The target is a YbaK/aminoacyl-tRNA synthetase-associated domain-containing protein from Actinomycetes, possibly just one domain of it.

Target sequence: MENPSRTPPPLPPAAALLAAVGVEFVVHRHVEIRTEADIRERTGFTPENIKNSLRTMAFTAGHETLALAAIPGLERLRYGRLAAALGVSRSALKPADEAGLARLGMECGGVSPVCGDPSVTVVFDAAVLRMGRVLFGSGRPDSTVEADAAELIRIVPGAIVTDITST

Starting binder sequence: MRVEVIIYPRTEDRVQVYLRIYNDDGEIVLEFVFTRDPRDEDDLRRVLREKLREVLRRHGLEELIDRMFEALDEALERRRFRSR

The two are predicted to dock like this:
């Protein structure tokens, strides 16, 4: 019914939010990411692209509260530090399941740090501020968004920026 | 590979510019999207010169930059004609 040449294609959720606030971005379209290995092997991204990526993980944090943690893609999350940032015990953090991702408007393989719902707490690792342009999840497994990390953090309501990696 | 530029109106003083790259199968592989005032066409070209070129370089597509400028100029010309 729509005329694709006169109407831009729908944007994945993260890109739509960036567009609404006027942040520039790139959308990369690729095969569905089902595993972390798919990122390295099936997207066409170079090792340098992946070095400048964010890994975003979704959690429930007690009492059905949803949270997102975004860290540099080559780093490992420190669960205790994330729990402290969220004001919960470490045992209260549980990985979000498909229902939790659906509440975020996201699918597995596409978890994004770009979330406009102020009831969702988003925590960025402090190092993310210095990464410049980064790749991150779009909300969908078959696309990846690229934008400036500082702009990304700026537009997320109530974003917490703190050290949640490194030993 | 093919390039396309779409200028999509969002508000009375803002357009979104979509710059697309298609593979040989006709599927979009990359979209660069930004929002600007369309009355300042030099600023639109500045975005391509200062930002798109770097994006294309980082992804091995810098040969497309001249075609992107041409596509932008064509899209701007079509927009100017329609607004008369």
């Amino acid at each position: 019914m729509e005329n694709p040449s006169r109407t831009p294609p729908p944007l994945p959720p993260a890109a739509a939010l960036l567009a609404a606030v006027g942040v520039e971005f790139v959308v990369h379209r690729h095969v569905e990411i089902r595993t972390e290995a798919d990122i390295r092997e099936r997207t066409g991204f170079t090792p340098e692209n992946i070095k400048n990526s964010l890994r975003t993980m979704a959690f429930t944090a007690g009492h059905e509260t949803l949270a997102l943690a975004a860290i540099p893609g080559l780093e490992r999350l420190r669960y205790g530090r994330l729990a402290a940032a969220l004001g919960v015990s470490r045992s209260a953090l549980k990985p979000a399941d498909e229902a939790g991702l659906a509440r975020l408007g996201m699918e597995c393989g596409g978890v994004s740090p770009v979330c406009g719902d102020p009831s969702v707490t988003v925590v960025f690792d402090a190092a993310v501020l210095r990464m410049g342009r980064v790749l991150f999840g779009s909300g969908r497994p078959d696309s990846t968004v690229e934008a400036d990390a500082a702009e990304l953090i700026r537009i997320v309501p109530g974003a917490i920026v703190t050290d949640i990696t490194s030993t | 590979m093919r390039v396309e530029v779409i200028i999509y109106p969002r508000t009375e003083d803002r357009v979104q510019v979509y710059l697309r790259i298609y593979n040989d199968d006709g599927e979009i592989v990359l979209e660069f999207v930004f929002t600007r005032d369309p009355r300042d066409e030099d600023d639109l070209r500045r975005v391509l010169r200062e930002k798109l070129r770097e994006v294309l370089r980082r992804h091995g597509l810098e040969e497309l930059i001249d075609r992107m400028f041409e596509a932008l100029d064509e899209a701007l010309e079509r927009r100017r004609f329609r607004s008369r």

Every structure and every effect on binding described here comes from computation, not measurement.

What does I28F do to the starting binder?

Predicted affinity falls sharply. I28, on the binder's third strand, rests against target R29. The phenylalanine keeps that contact and also reaches target P9, but binder E31 loses its salt bridge to R29, and binder Y18 and V55 come away from target L11 and V26. New contacts from binder R14 and R58 do not compensate. The ring may be too bulky to fit without disturbing its neighbours.

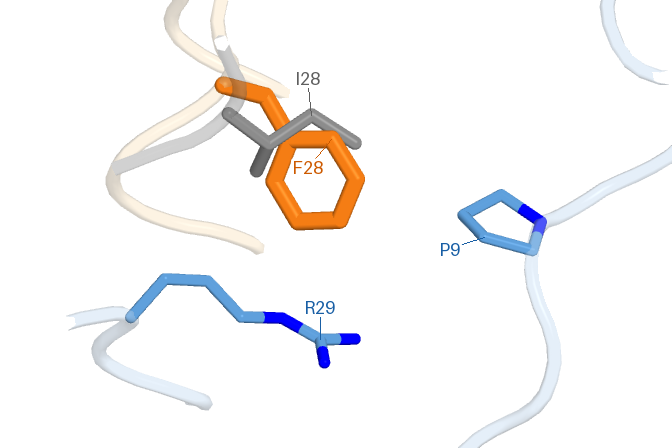
I28F beside target P9 and R29, with the old side chain in gray, the new one in orange and target residues in blue. In every panel, a dashed line is a polar contact in that particular model; some don't hold up in repeat predictions, and the text doesn't count them.

How does R58H, on the binder's helix, fare?

This mutant is a poorer predicted binder than the template, the best design so far and the base for each edit. Binder R58 forms a salt bridge with target E146, though it also lies near the like-charged target R133. Histidine, shorter and mostly neutral, instead hydrogen-bonds to target N49. The salt bridge seems to be worth more than relief from the repulsion.

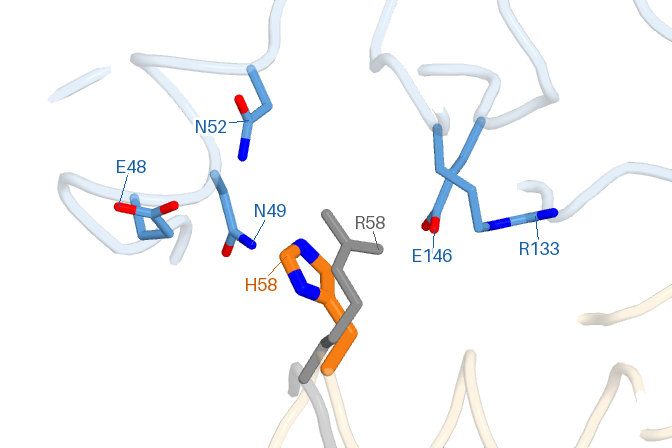
R58H with target N49, R133 and E146.

What happens with I28Y?

It is much less likely to bind, by the model. Binder I28 lies against target R29, whereas tyrosine only grazes it, and binder V55 again loses target V26. The two aromatic edits together suggest that this spot suits a smaller, aliphatic side chain.

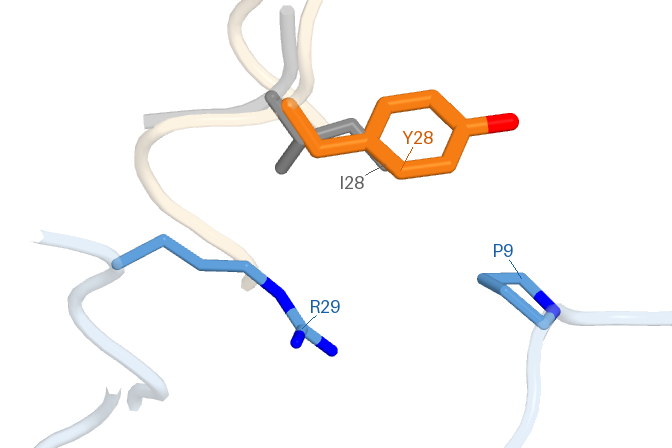
I28Y near target P9 and R29.

What is the effect of V33L?

The edit is expected to hurt badly. Binder V33 makes a backbone hydrogen bond with target F25 and leans on its side chain. With leucine, the model cannot place the binder reliably, so there are no new contacts to compare. Valine's branching near the backbone favors strands, and losing it may unsettle the pairing.

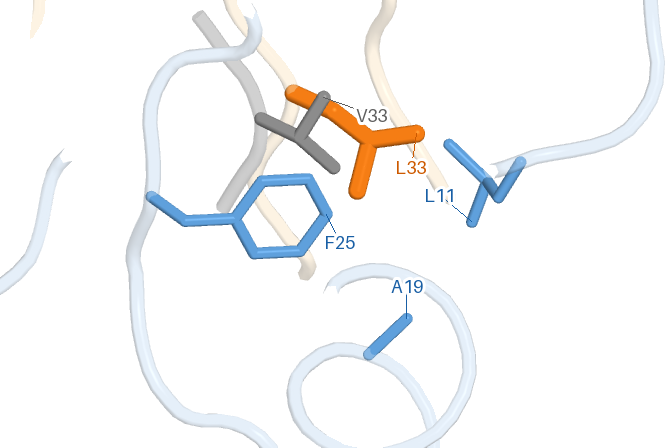
V33L with target L11, A19 and F25.

How does the template respond to F32W?

Predicted affinity is far lower. Binder F32 lies across target E24 and V26, while tryptophan keeps only V26. The binder moves on the target, and its Y18, K51 and V55 lose their packing against target L11, E24 and V26, respectively. The larger ring probably lacks room beside the target's strand.

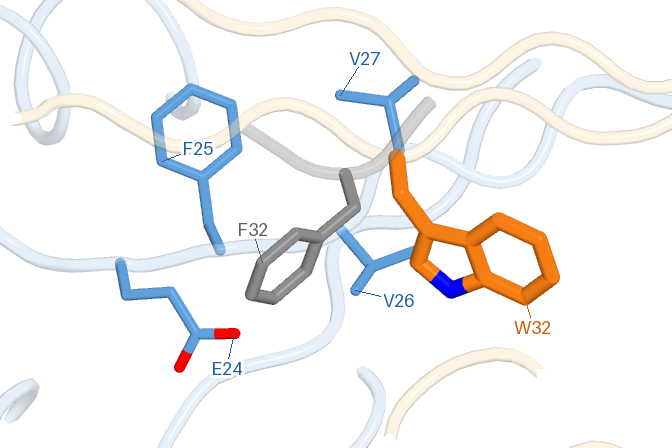
F32W along target E24, F25, V26 and V27.

What comes of V29I?

Predicted affinity rises, and this mutant becomes the template. Binder position 29 makes the same backbone hydrogen bond to target R29 with either residue. Elsewhere, binder R58 gains a hydrogen bond involving backbone with target N49, and binder K51 loses its salt bridge to target E24. These changes do not clearly explain the gain, although isoleucine does preserve the branching that suits a strand.

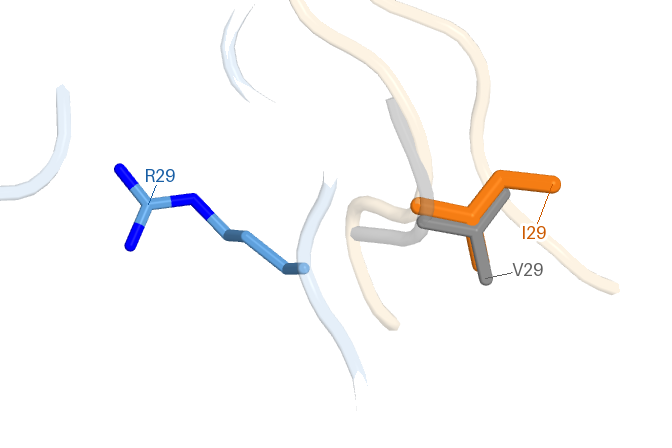
V29I opposite target R29.

What about Y22D, on the binder's second strand?

It is a much poorer predicted binder. Neither tyrosine nor aspartate here holds a lasting contact with the target, yet binder Q16 loses its hydrogen bond to the backbone of target A19, and binder I28 and V55 part from target R29 and V26. The effect is presumably indirect: aspartate is a poor strand former and may weaken the sheet that presents these residues.

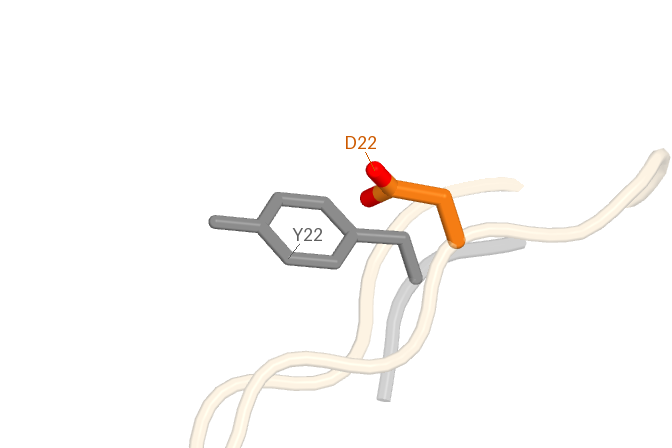
Y22D, with the old binder overlaid on the new pose and no target residue near enough to draw.

Does Y18F change the prediction?

Yes, predicted affinity is lower. In this template binder Y18, on the second strand, touches target P8. Without the hydroxyl, the ring contacts target P8, P9 and L11, and binder I6 meets target R6. The added contacts do not account for the decline, and they show that touching more of the target need not improve a prediction.

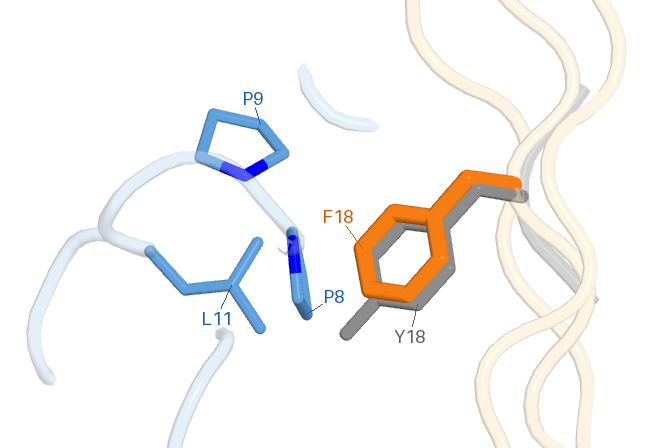
Y18F among target P8, P9 and L11.

Where does F32N lead?

The mutant is more likely to bind, by the model, and takes over as the template, keeping V29I. Binder F32 offers only packing against target E24 and V26. Asparagine still touches V26 and adds hydrogen bonds to E24 and the backbone of target F25. Binder L30, V55 and R58 give up contacts with target H28, V26 and N49, respectively. A small amide appears to suit this polar strand edge better than a ring does.

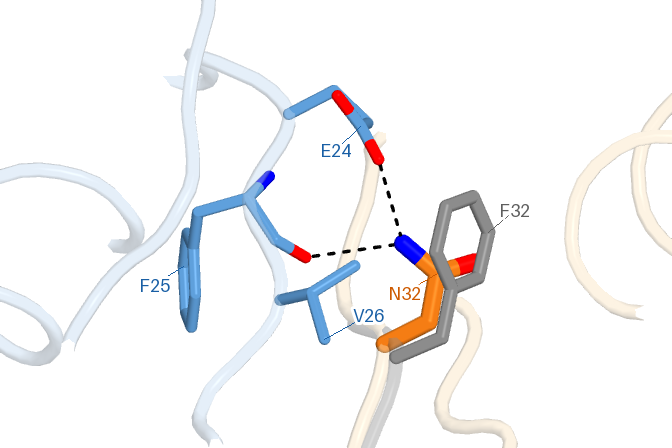
F32N next to target E24, F25 and V26.

How does H59Y turn out?

Predicted affinity drops steeply. H59, on the binder's helix, sits against target V26 and hydrogen-bonds to target E146. Tyrosine does neither and merely brushes target H28. Binder N32 also loses its hydrogen bonds to target E24 and F25. The longer side chain probably cannot put its polar group where histidine does.

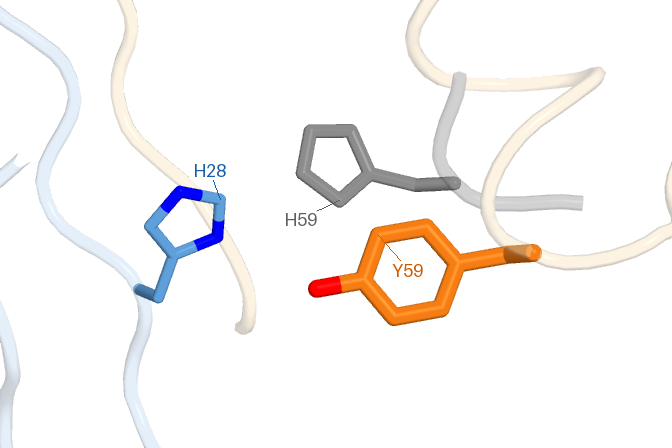
H59Y near target H28, with the old binder overlaid on the new pose.

And R58D, next door?

This edit is expected to hurt a great deal. In the current template, binder R58 forms salt bridges with target E24 and E146 and lies against target R133. Aspartate keeps no consistent contact, and the hydrogen bonds from binder N32 to E24 and from binder H59 to E146 disappear. As with R58H, a long, positive side chain seems to be what the acidic partners favor, and a negative one may repel them.

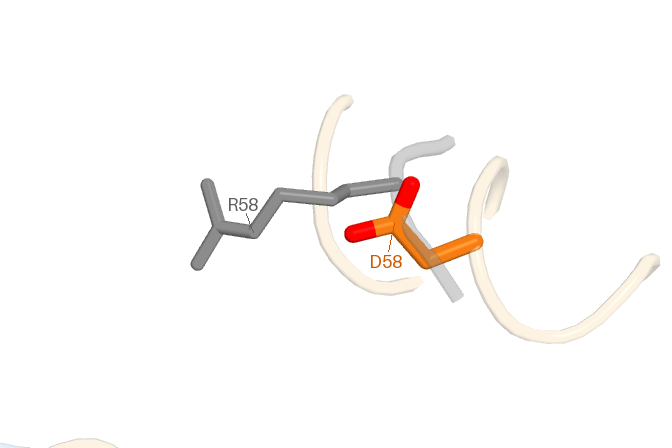
R58D, with the old binder overlaid on the new pose and no target residue within drawing range.

What follows from E31V?

Predicted affinity is higher, so the template now carries V29I+E31V+F32N. Binder E31 pairs by its backbone with target V27 and forms a salt bridge with target R29. Valine instead nestles against target V26, and the binder's third strand slides along by one residue: its I28, L30 and N32 now pair with target R29, V27 and F25. Binder E27 comes up against R29, and binder R10 hydrogen-bonds to the backbone of target A19 and A20 as binder Q16 lets go of A19. The gain may belong to this whole new alignment as much as to valine's hydrophobic contact.

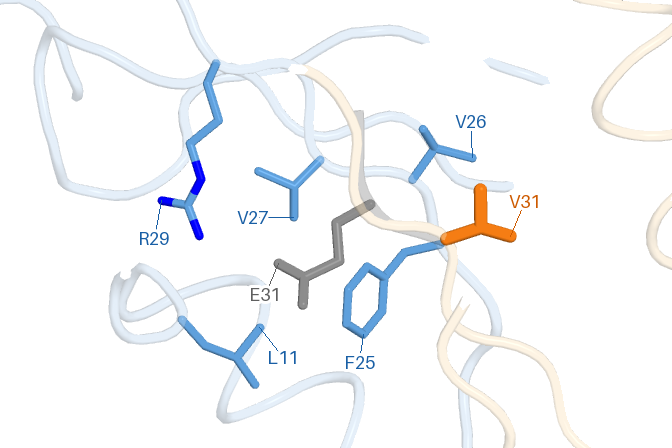
E31V with target F25, V26, V27 and R29.

What does E27D do in this template?

It makes a poorer predicted binder. Binder E27 lies against target P9 and R29 and forms a salt bridge with the arginine. Aspartate has the same charge but is a carbon shorter, and it hardly reaches either residue. Binder Y8 and Y18 pick up contacts with target P8 and P9 without making up the difference, so reach appears to matter as well as charge.

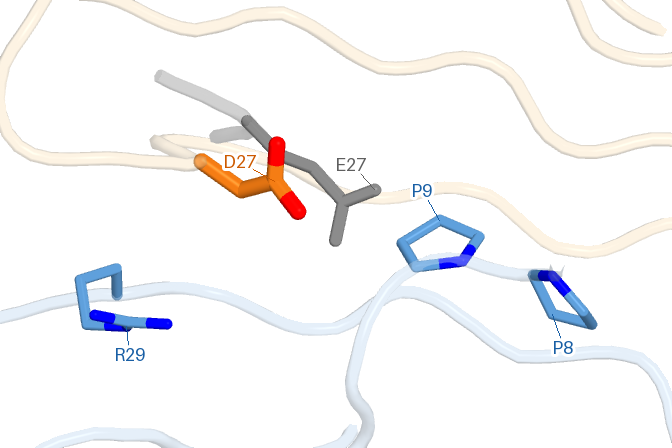
E27D facing target P8, P9 and R29.

How is N32R predicted to behave?

It is far less likely to bind, by the model. In the new alignment, binder N32 hydrogen-bonds to the backbone of target V23, pairs with target F25 and touches its side chain. Arginine keeps both F25 interactions and reaches target A19, but loses the bond to V23. Like the earlier edits here, this suggests that a compact polar group serves better than a large side chain.

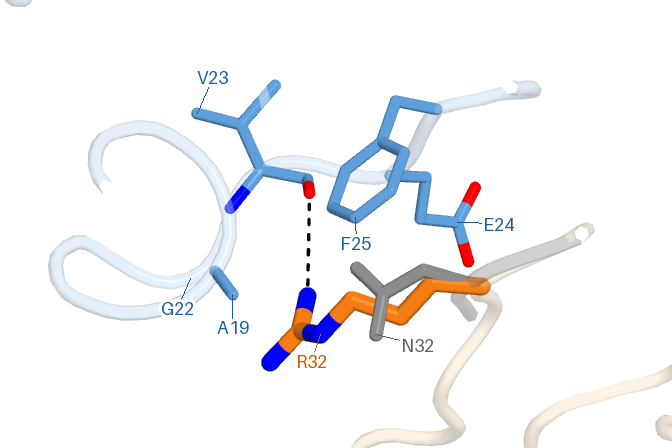
N32R with target A19, V23 and F25.

What does Y18F do in the new alignment?

Predicted affinity is essentially unchanged, and the template stays. Binder Y18 now only skims target L11 and A19, while phenylalanine settles against L11. The same edit lowered the prediction earlier, so its effect seems to depend on how the binder sits. In neither setting does the added packing bring a gain.

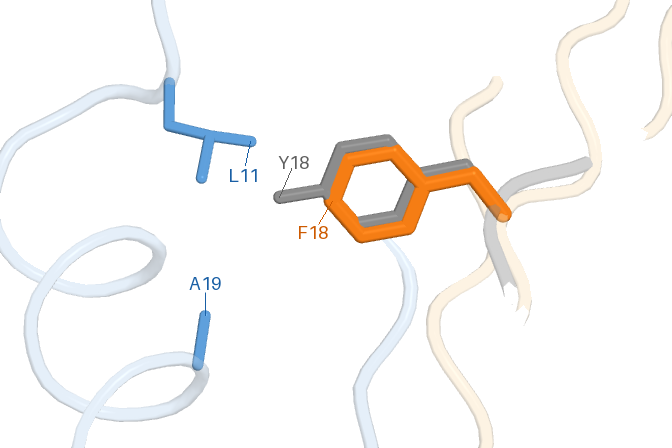
Y18F near target L11 and A19.

The best design overall is V29I+E31V+F32N, a far better predicted binder than the start, with a confidently modelled interface.

Final binder sequence: MRVEVIIYPRTEDRVQVYLRIYNDDGEIILVNVFTRDPRDEDDLRRVLREKLREVLRRHGLEELIDRMFEALDEALERRRFRSR

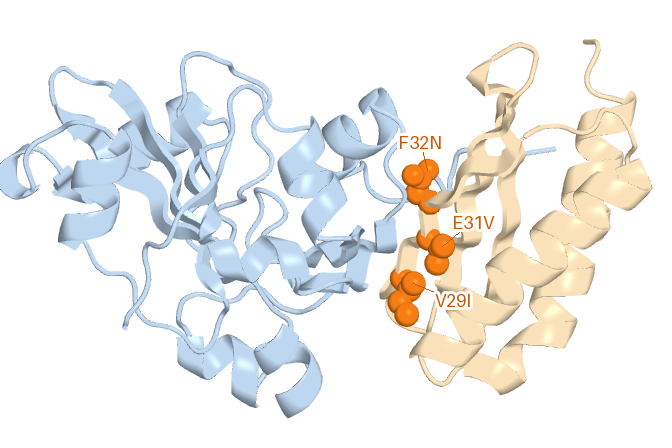
The whole final complex, with the target in pale blue, the binder in pale orange and the side chains that differ from the start as orange spheres.

So what does this target want from a binder?

The predictions favor a strand paired with the target's F25 to R29 stretch, through the backbones of binder I28, L30 and N32. Along it they favor a glutamate at binder position 27, long enough to reach target R29, a valine at 31 against target V26, and a small amide at 32 for the target's exposed backbone. Strand-friendly isoleucines at 28 and 29 and valine at 33 go with these. Binder V33 and F34 cover the target's G22 to E24 loop, and binder R10 bonds to the backbone of target A19 and A20.

On the binder's helix, the predictions favor a long, positive side chain at 58 and histidine at 59, both meeting target E146, while binder K51 pairs with target E24.

They disfavor aromatic rings at binder position 28, bulky residues at 32, leucine at 33, a shortened acid at 27, histidine or aspartate at 58, tyrosine at 59, and aspartate at 22, even though that position lies off the interface. Several of these preferences come from before the strand slides, so they may not all hold in the final alignment.